Researcher: How does a nanobody grip a mostly helical surface where greasy side chains lie among charged and polar ones? The target is a bacterial anti-sigma factor antagonist.

Target: MNIETKSEGSIHIFIVSGDVDLKSSPQLRQKLQEALKSKPSGLLIDLKACPYIDSSGIATLVEALQTLRSTNGKMAIASPSQRVKDIFEIAHLDGIFPMFPSYETAIASLK

Starting nanobody: QVQLQESGGGLVQAGGSLRLSCAASGQLSEGSIMGWFRQAPGKEREFVALIFQDVPITYYADSVQGRFTISRDNAETTVYLQMNSLKPEDTAVYYCAAILFENGESPKLYKYWGQGTQVTVSS

Folding the sequences together gives this model.
């Protein structure tokens, strides 16, 4: 798994390539925790190149979302595959993670 | 292959507390998610709380946040729901659920339900 990070104002952007699972989610968690220290106004998680996420990956995103909400920030998920969307639905988390078909629509939701 | 057995339901006065238990038997995979759902008469089943087996992370529906606590026994595959400050609106059948991530060439998700336990909150 590879993670590219960048910023647009107080929005932090994470471009994830590869699966987010038990072996890879600690790396994502560490980067999210570091970004959350600055109390960003938004986090964008780009999953365009992420074919699969398991419970550890879901837990990582839930933790980040809860921390972000405590400081009134927003999260947006960009370009999840149908498989990734289905996983969120089964876990009953599709209603709490705003998901967008593109990076452009996701970044716009955070502004 | 997974069986879930809820217990701890009953009748309680508004403002009271109950603790539900969900014992899982059978083969739970690592990384399972467990949770509680509820169904009031004439309504659809709704989400209450989730807990992740491998990490100390929980998530709650807005309607129960701050009043309910989901937890698990570290030595066993038992999940609890501590319900405080109960309201008549919390009256429902409470279901335990498990979401398992099957590893292999074609990973799948399975959702299992318990039989439910009745919680009745009188005003």
């Amino acid at each position: 798994m590879n993670i590219e990070t960048k910023s647009e104002g107080s929005i932090h952007i994470f471009i994830v390539s590869g699966d987010v699972d038990l072996k890879s989610s600690p790396q994502l968690r560490q980067k999210l925790q570091e970004a959350l220290k600055s109390k960003p106004s938004g986090l964008l998680i780009d999953l365009k190149a992420c074919p699969y996420i398991d419970s550890s990956g879901i837990a990582t995103l839930v933790e980040a979302l809860q921390t972000l909400r405590s400081t009134n920030g927003k999260m947006a998920i960009a370009s999840p595959s149908q498989r990734v969307k289905d996983i969120f639905e089964i876990a009953h988390l599709d209603g709490i993670f705003p998901m967008f078909p593109s990076y452009e629509t996701a970044i716009a939701s955070l502004k | 292959q997974v069986q879930l057995q809820e217990s701890g339901g009953g009748l309680v006065q508004a403002g009271g507390s109950l603790r539900l238990s969900c014992a899982a038997s059978g083969q739970l995979s690592e990384g399972s998610i467990m949770g509680w759902f509820r169904q009031a008469p004439g309504k659809e089943r709704e989400f209450v709380a989730l807990i992740f087996q491998d990490v100390p992370i929980t998530y709650y529906a807005d309607s129960v946040q701050g009043r309910f606590t989901i937890s698990r026994d570290n030595a066993e595959t038992t999940v609890y729901l501590q319900m405080n400050s109960l309201k008549p609106e919390d009256t429902a059948v409470y279901y335990c659920a498990a979401i398992l991530f099957e590893n292999g060439e074609s990973p799948k998700l399975y959702k299992y339900w318990g039989q439910g336990t009745q919680v009745t909150v009188s005003s």

Modeller: It has to cover the nonpolar parts without burying charges unpaired. All structures and binding outcomes here are computed, not measured. Numbering runs sequentially along each chain, without an antibody scheme. Mutations are always in the binder, and each round is compared with the reference, the best design so far.

Researcher: What does the first round, F52I+P107S, do?

Modeller: It is predicted to bind more weakly. In CDR2, F52 covers target I58, A59 and V62, whereas isoleucine reaches only A59. In CDR3, serine loses proline's contact with target Y52 and its backbone hydrogen bond to R83. Neighbouring contacts go too, and either mutation could be responsible.

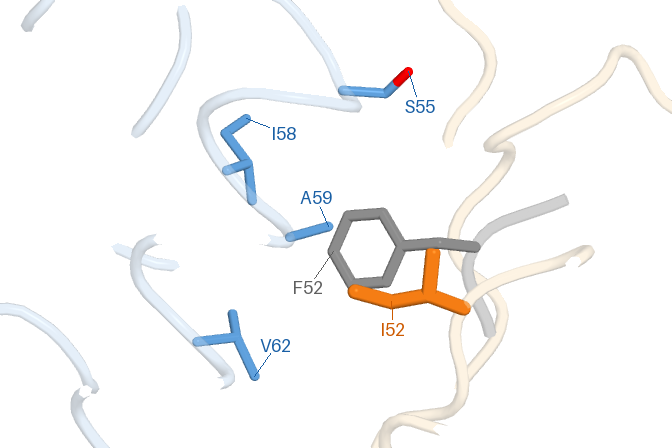
F52I near target I58, A59 and V62, with the old side chain gray, the new one orange and target residues blue. The close-ups each come from a single predicted structure, whose polar contacts are dashed; some don't hold up in repeat predictions, and the text doesn't count them.

Researcher: And S32V+F101R?

Modeller: A predicted loss. Position 32 in CDR1 has no steady contact either way. F101 in CDR3 lies against target D54, S55, I58 and I87, while arginine only grazes Y52, suggesting that a flexible cation replaces this ring poorly.

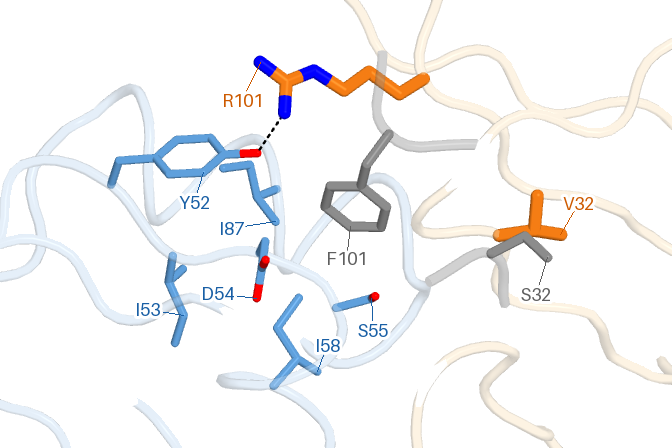
F101R and S32V with target Y52, D54, S55, I58 and I87.

Researcher: What about G31A+I33T, both in CDR1?

Modeller: Predicted binding is weaker. Position 31 loses its backbone hydrogen bond to target S55, and the smaller, more polar threonine hardly reaches that serine, which I33 rests against. Binder S32 gains a hydrogen bond to it, apparently without compensating.

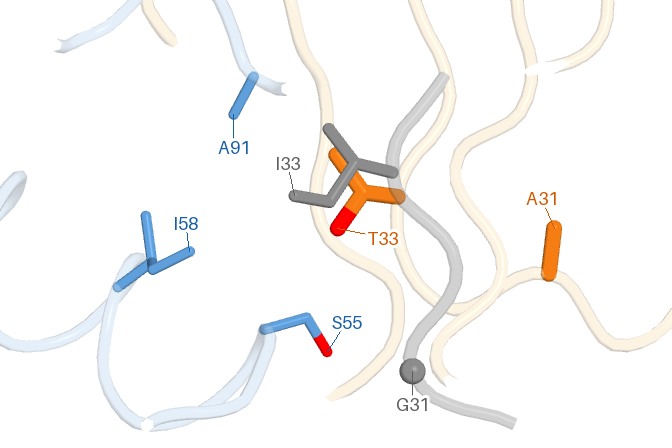
I33T and G31A with target S55, I58 and A91.

Researcher: How does Y59N+K111I fare?

Modeller: It brings a large predicted loss. Y59 in CDR2 spans target V62 and I96, but asparagine keeps only V62. In CDR3, K111 trades a hydrogen bond to the target's I90 backbone for nonpolar contact with that residue. This round cannot separate the two effects.

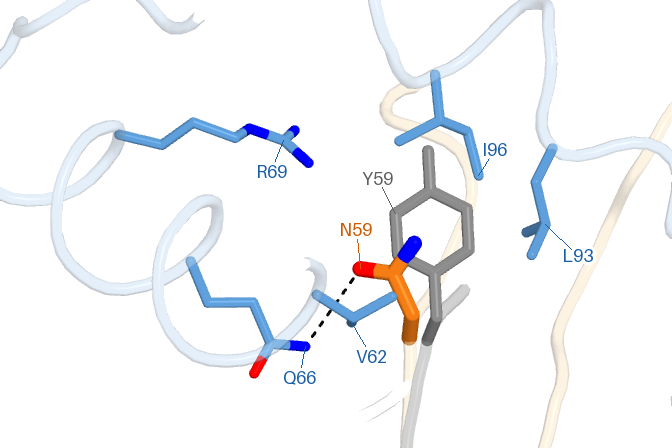
Y59N with target V62, Q66, R69, L93 and I96.

Researcher: Next is Y59Q+I99W.

Modeller: That is predicted to bind far more weakly. No reliable pose emerges, so the new contacts are unknown. Losing the tyrosine ring may hurt, as may forcing tryptophan into CDR3 where I99 meets target A91.

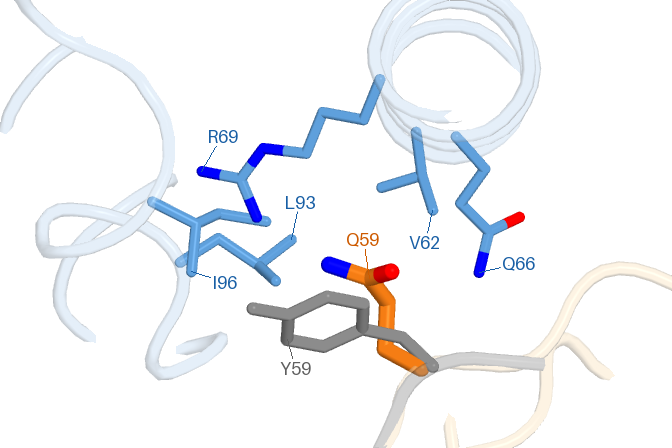
Y59Q laid onto the earlier design's pose, with target V62, L93 and I96.

Researcher: And L50I+I99V?

Modeller: The pair is predicted to be harmless, with no clear gain. Valine still meets target A91, while isoleucine at CDR2 position 50 only brushes leucine's partner, target L93. These small aliphatic changes seem tolerated, and the starting design remains the reference.

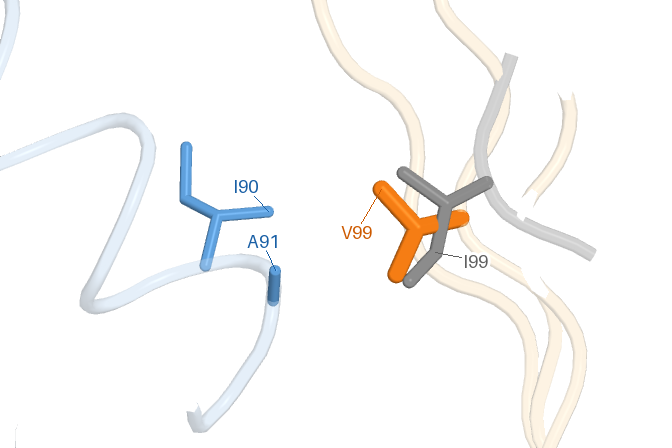
I99V with target I90 and A91.

Researcher: What happens with F52L+Y59L?

Modeller: It is predicted to be harmful. L52 keeps target A59 but loses I58 and V62, and L59 keeps target I96 but loses V62. Binder L50 also leaves target L93. Being hydrophobic seems insufficient, perhaps because leucine lacks a ring's breadth.

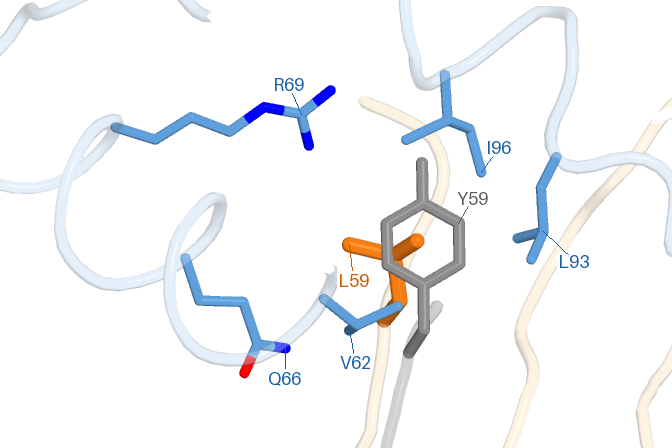
Y59L with target V62, L93 and I96.

Researcher: Then P107R+K111I?

Modeller: A large predicted gain, and this becomes the reference. R107 keeps contact with target Y52 and forms a salt bridge to D19, though it loses the backbone bond to R83 and sits near that positive charge. I111 now lies against target H92, while binder L50 loses L93. The salt bridge is a plausible cause, but neither mutation is isolated. K111I's presence here does point toward Y59N in the earlier loss.

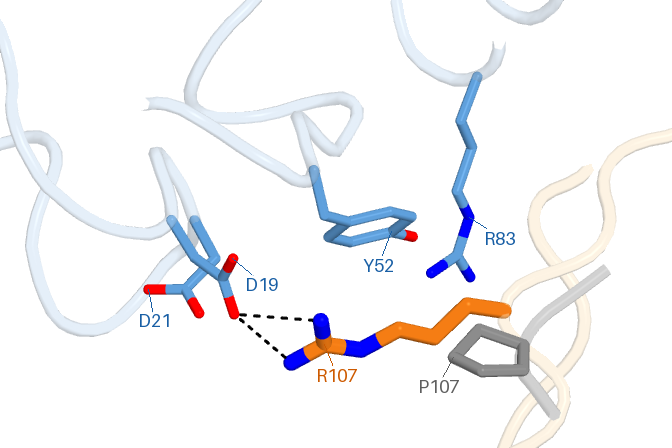
P107R with target D19, D21, Y52 and R83.

Researcher: What does I57R+F101R do to that design?

Modeller: Predicted binding is much weaker. In CDR2, arginine gives up I57's contacts with target A59 and V62, and pairs with E63 but approaches the like charge of R29. R101 only skims target Y52 and D54, and several other CDR2 contacts vanish. A new salt bridge apparently cannot repay so much lost packing.

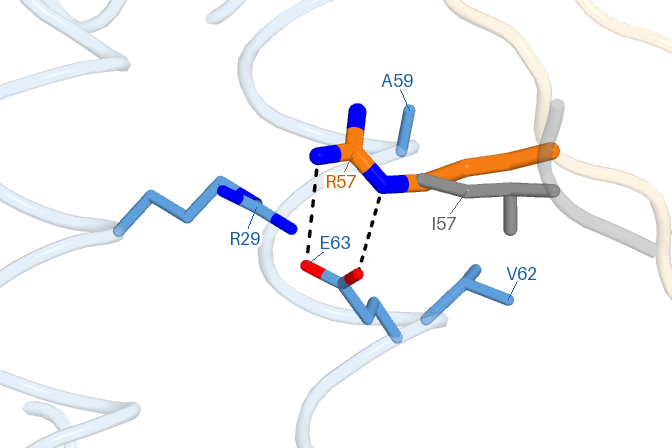
I57R with target R29, A59, V62 and E63.

Researcher: And I57L+L109R?

Modeller: It is predicted to bind more weakly. L57 keeps target A59, V62 and E63. In CDR3, R109 touches target I87 and I90 as leucine does, while binder I111 shifts from H92 to I90. With so much retained, the cost may come from placing an unpaired charge against isoleucines.

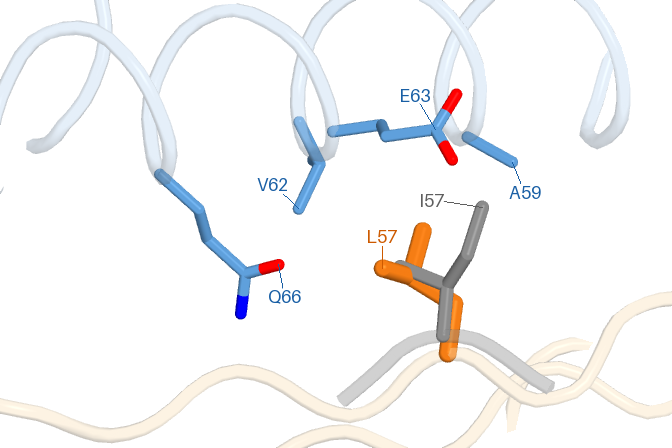
I57L with target A59, V62, E63 and Q66.

Researcher: How about G31S+I99F?

Modeller: Predicted binding is about the same, so neither is kept. S31 hydrogen bonds to target D54 and S55, and other contacts form nearby. However, F99 leaves target A91 and merely grazes I90, and binder I111 loses H92. The gains and losses may cancel.

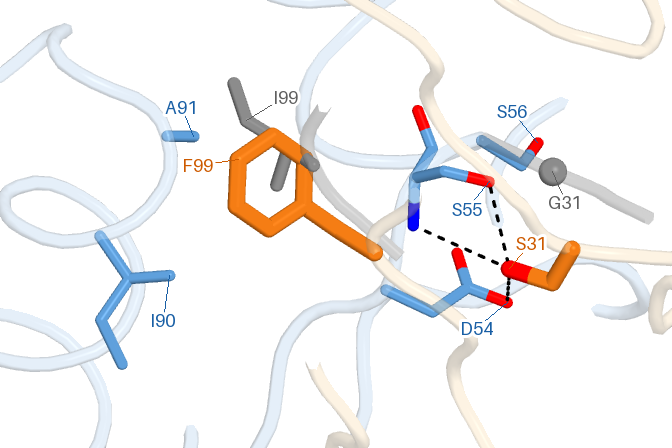
G31S and I99F with target D54, S55, I90 and A91.

Researcher: What comes of G31L+I57L?

Modeller: It is predicted to bind more tightly and becomes the reference. L31 loses glycine's bond to target S55 and has no steady partner, but binder S32 now bonds to that serine. L57 keeps the same partners, binder L50 regains target L93, and I111 loses H92. These contacts do not clearly explain the gain. Since I57L appears here too, L109R looks likelier to have caused that earlier loss.

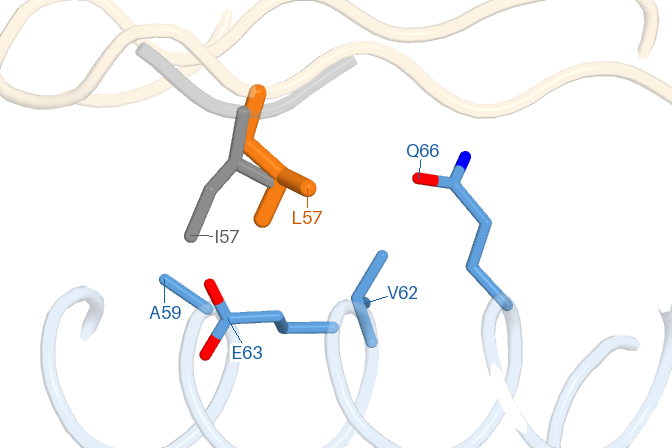
I57L with target A59, V62, E63 and Q66.

Researcher: And E30D+L109V?

Modeller: This is predicted to be helpful, and both mutations join the reference. Neither acid at CDR1 position 30 holds the target steadily. L109 touches target I90 and A91 in the preceding design, whereas valine touches I87 and I90, and binder I111 recovers H92. The shorter side chain may seat CDR3 better, though an indirect effect of D30 remains possible.

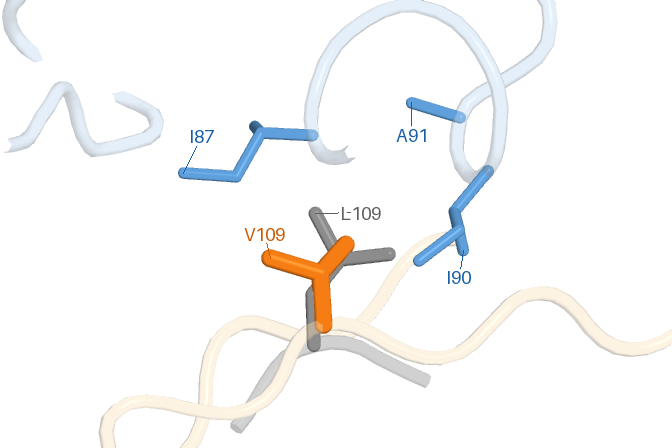
L109V with target I87, I90 and A91.

Researcher: What about F52G+R107Y?

Modeller: The predicted loss is large. Glycine leaves nothing to cover target I58, A59 and V62. Tyrosine lies against target Y52 and R83 but cannot replace arginine's salt bridges, which in the reference reach both D19 and D21. Both changes probably matter.

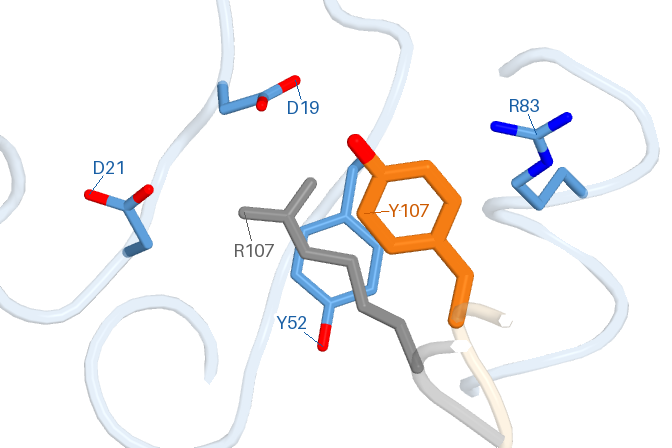
R107Y with target D19, D21, Y52 and R83.

Researcher: And F101N+R107K?

Modeller: It is predicted to bind much more weakly. Lysine preserves the salt bridges to target D19 and D21. N101 hydrogen bonds to target S55 but abandons I58 and I87, and binder F52, V109 and I111 also lose contacts. That points to the missing ring, without clearing lysine.

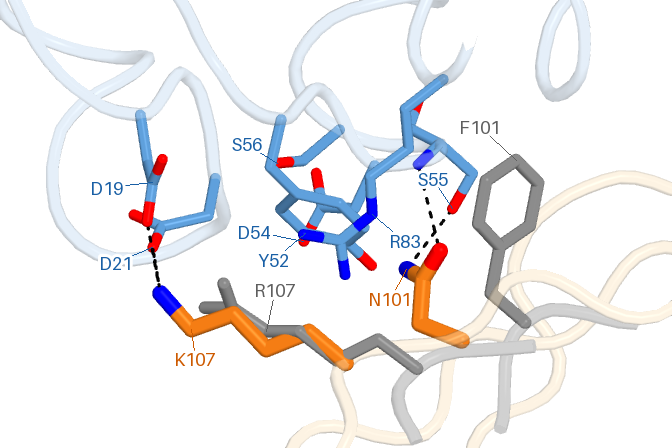
F101N and R107K with target D19, D21, Y52, D54, S55 and R83.

Researcher: Where does L50F+I99L leave things?

Modeller: Predicted binding is weaker. F50 still meets target L93, and L99 still meets A91. Binder R107 gains a backbone bond to target R83, while I111 loses H92. Altered bulk or branching might disturb the fit, but the contacts offer no clear explanation.

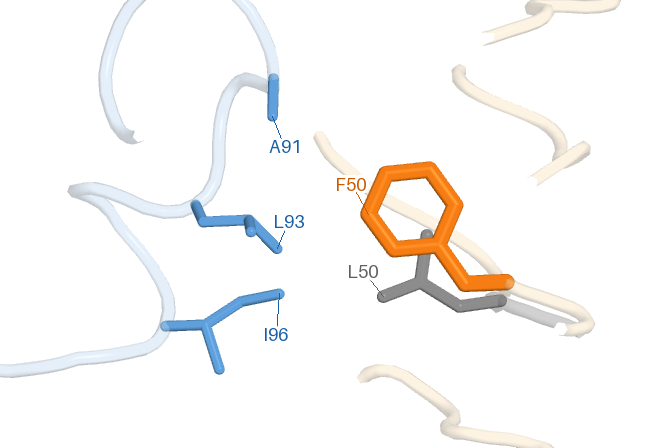
L50F with target A91, L93 and I96.

Researcher: And L57F+I99L?

Modeller: Together they are predicted to be very harmful. F57 keeps target A59 and E63 but loses V62, and L99 stays on A91. Binder L50, V109 and I111 lose target L93, I90 and H92 respectively. With I99L shared by the previous round, the deeper loss suggests that a ring fits worse at 57 than at 50.

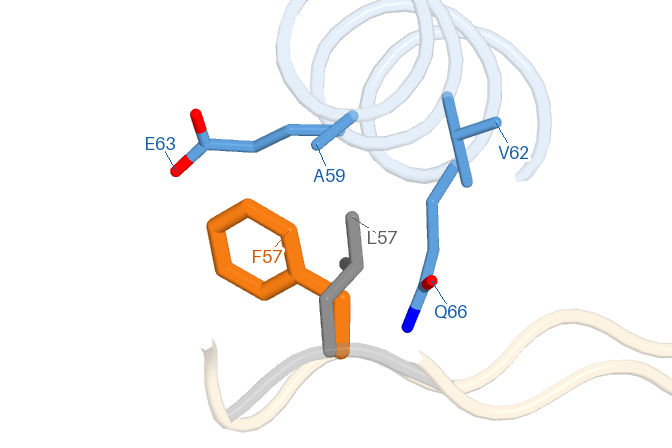
L57F with target A59, V62, E63 and Q66.

Researcher: What does F101V+V109I do?

Modeller: It gives a large predicted loss. V101 only brushes target Y52 and S55, and I109 keeps target I87 but loses I90. Valine is probably too short to span the surface that phenylalanine covers, though I109 may contribute.

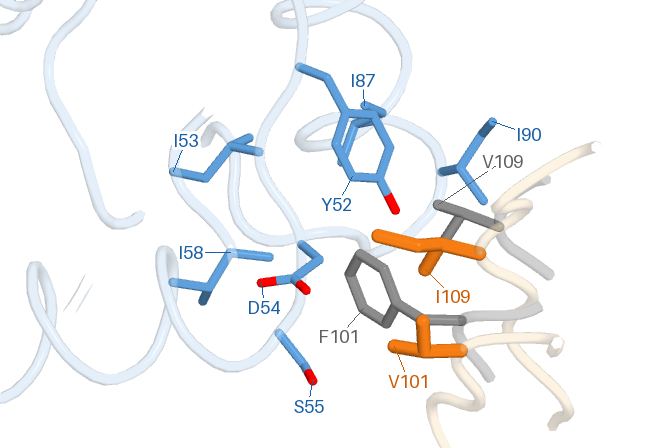
F101V and V109I with target Y52, D54, S55, I58, I87 and I90.

Researcher: Which design is best overall?

Modeller: The one carrying E30D+G31L+I57L+P107R+L109V+K111I. It is predicted to bind far more tightly than the start, with a confidently modelled interface.

Final nanobody: QVQLQESGGGLVQAGGSLRLSCAASGQLSDLSIMGWFRQAPGKEREFVALIFQDVPLTYYADSVQGRFTISRDNAETTVYLQMNSLKPEDTAVYYCAAILFENGESRKVYIYWGQGTQVTVSS

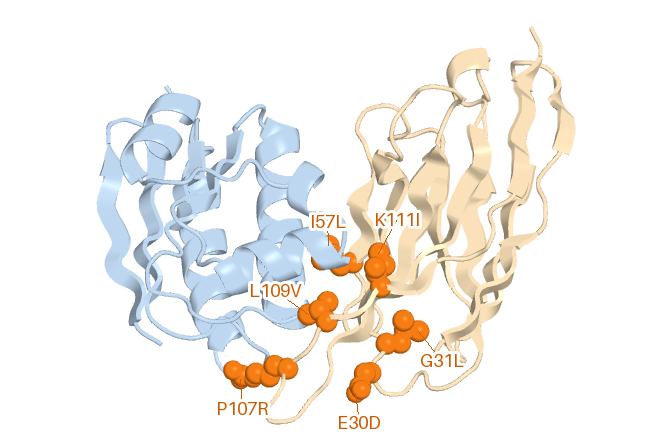
The whole final complex, with the target pale blue, the binder pale orange and side chains that differ from the start as orange spheres.

Researcher: So what does this target want from a binder?

Modeller: The predictions favor aromatic rings at binder positions 52, 59 and 101. F52 covers target I58, A59 and V62, F101 reaches I58 and I87, and Y59 lies along V62, L65, Q66 and I96 while hydrogen bonding to R69. Every round replacing one of them brings a predicted loss, although always alongside a second mutation.

Around these, they favor modest aliphatic side chains: L50 on target L93, L57 on A59 and V62, I99 on A91, V109 on I87 and I90, and I111 on A91 and H92. Framework F37 and W113 also meet target H92, and F47 meets I96.

Charge appears best placed where it has a partner and spares the nonpolar core, with binder R107 at target D19 and D21, and framework D62 at target R69. Binder S32 and T58 add hydrogen bonds to target S55 and Q66. The predictions argue against shrinking the rings, putting arginine at 57, 101 or 109, adding bulk at 50 or 57, and trading nonpolar coverage for an extra polar bond.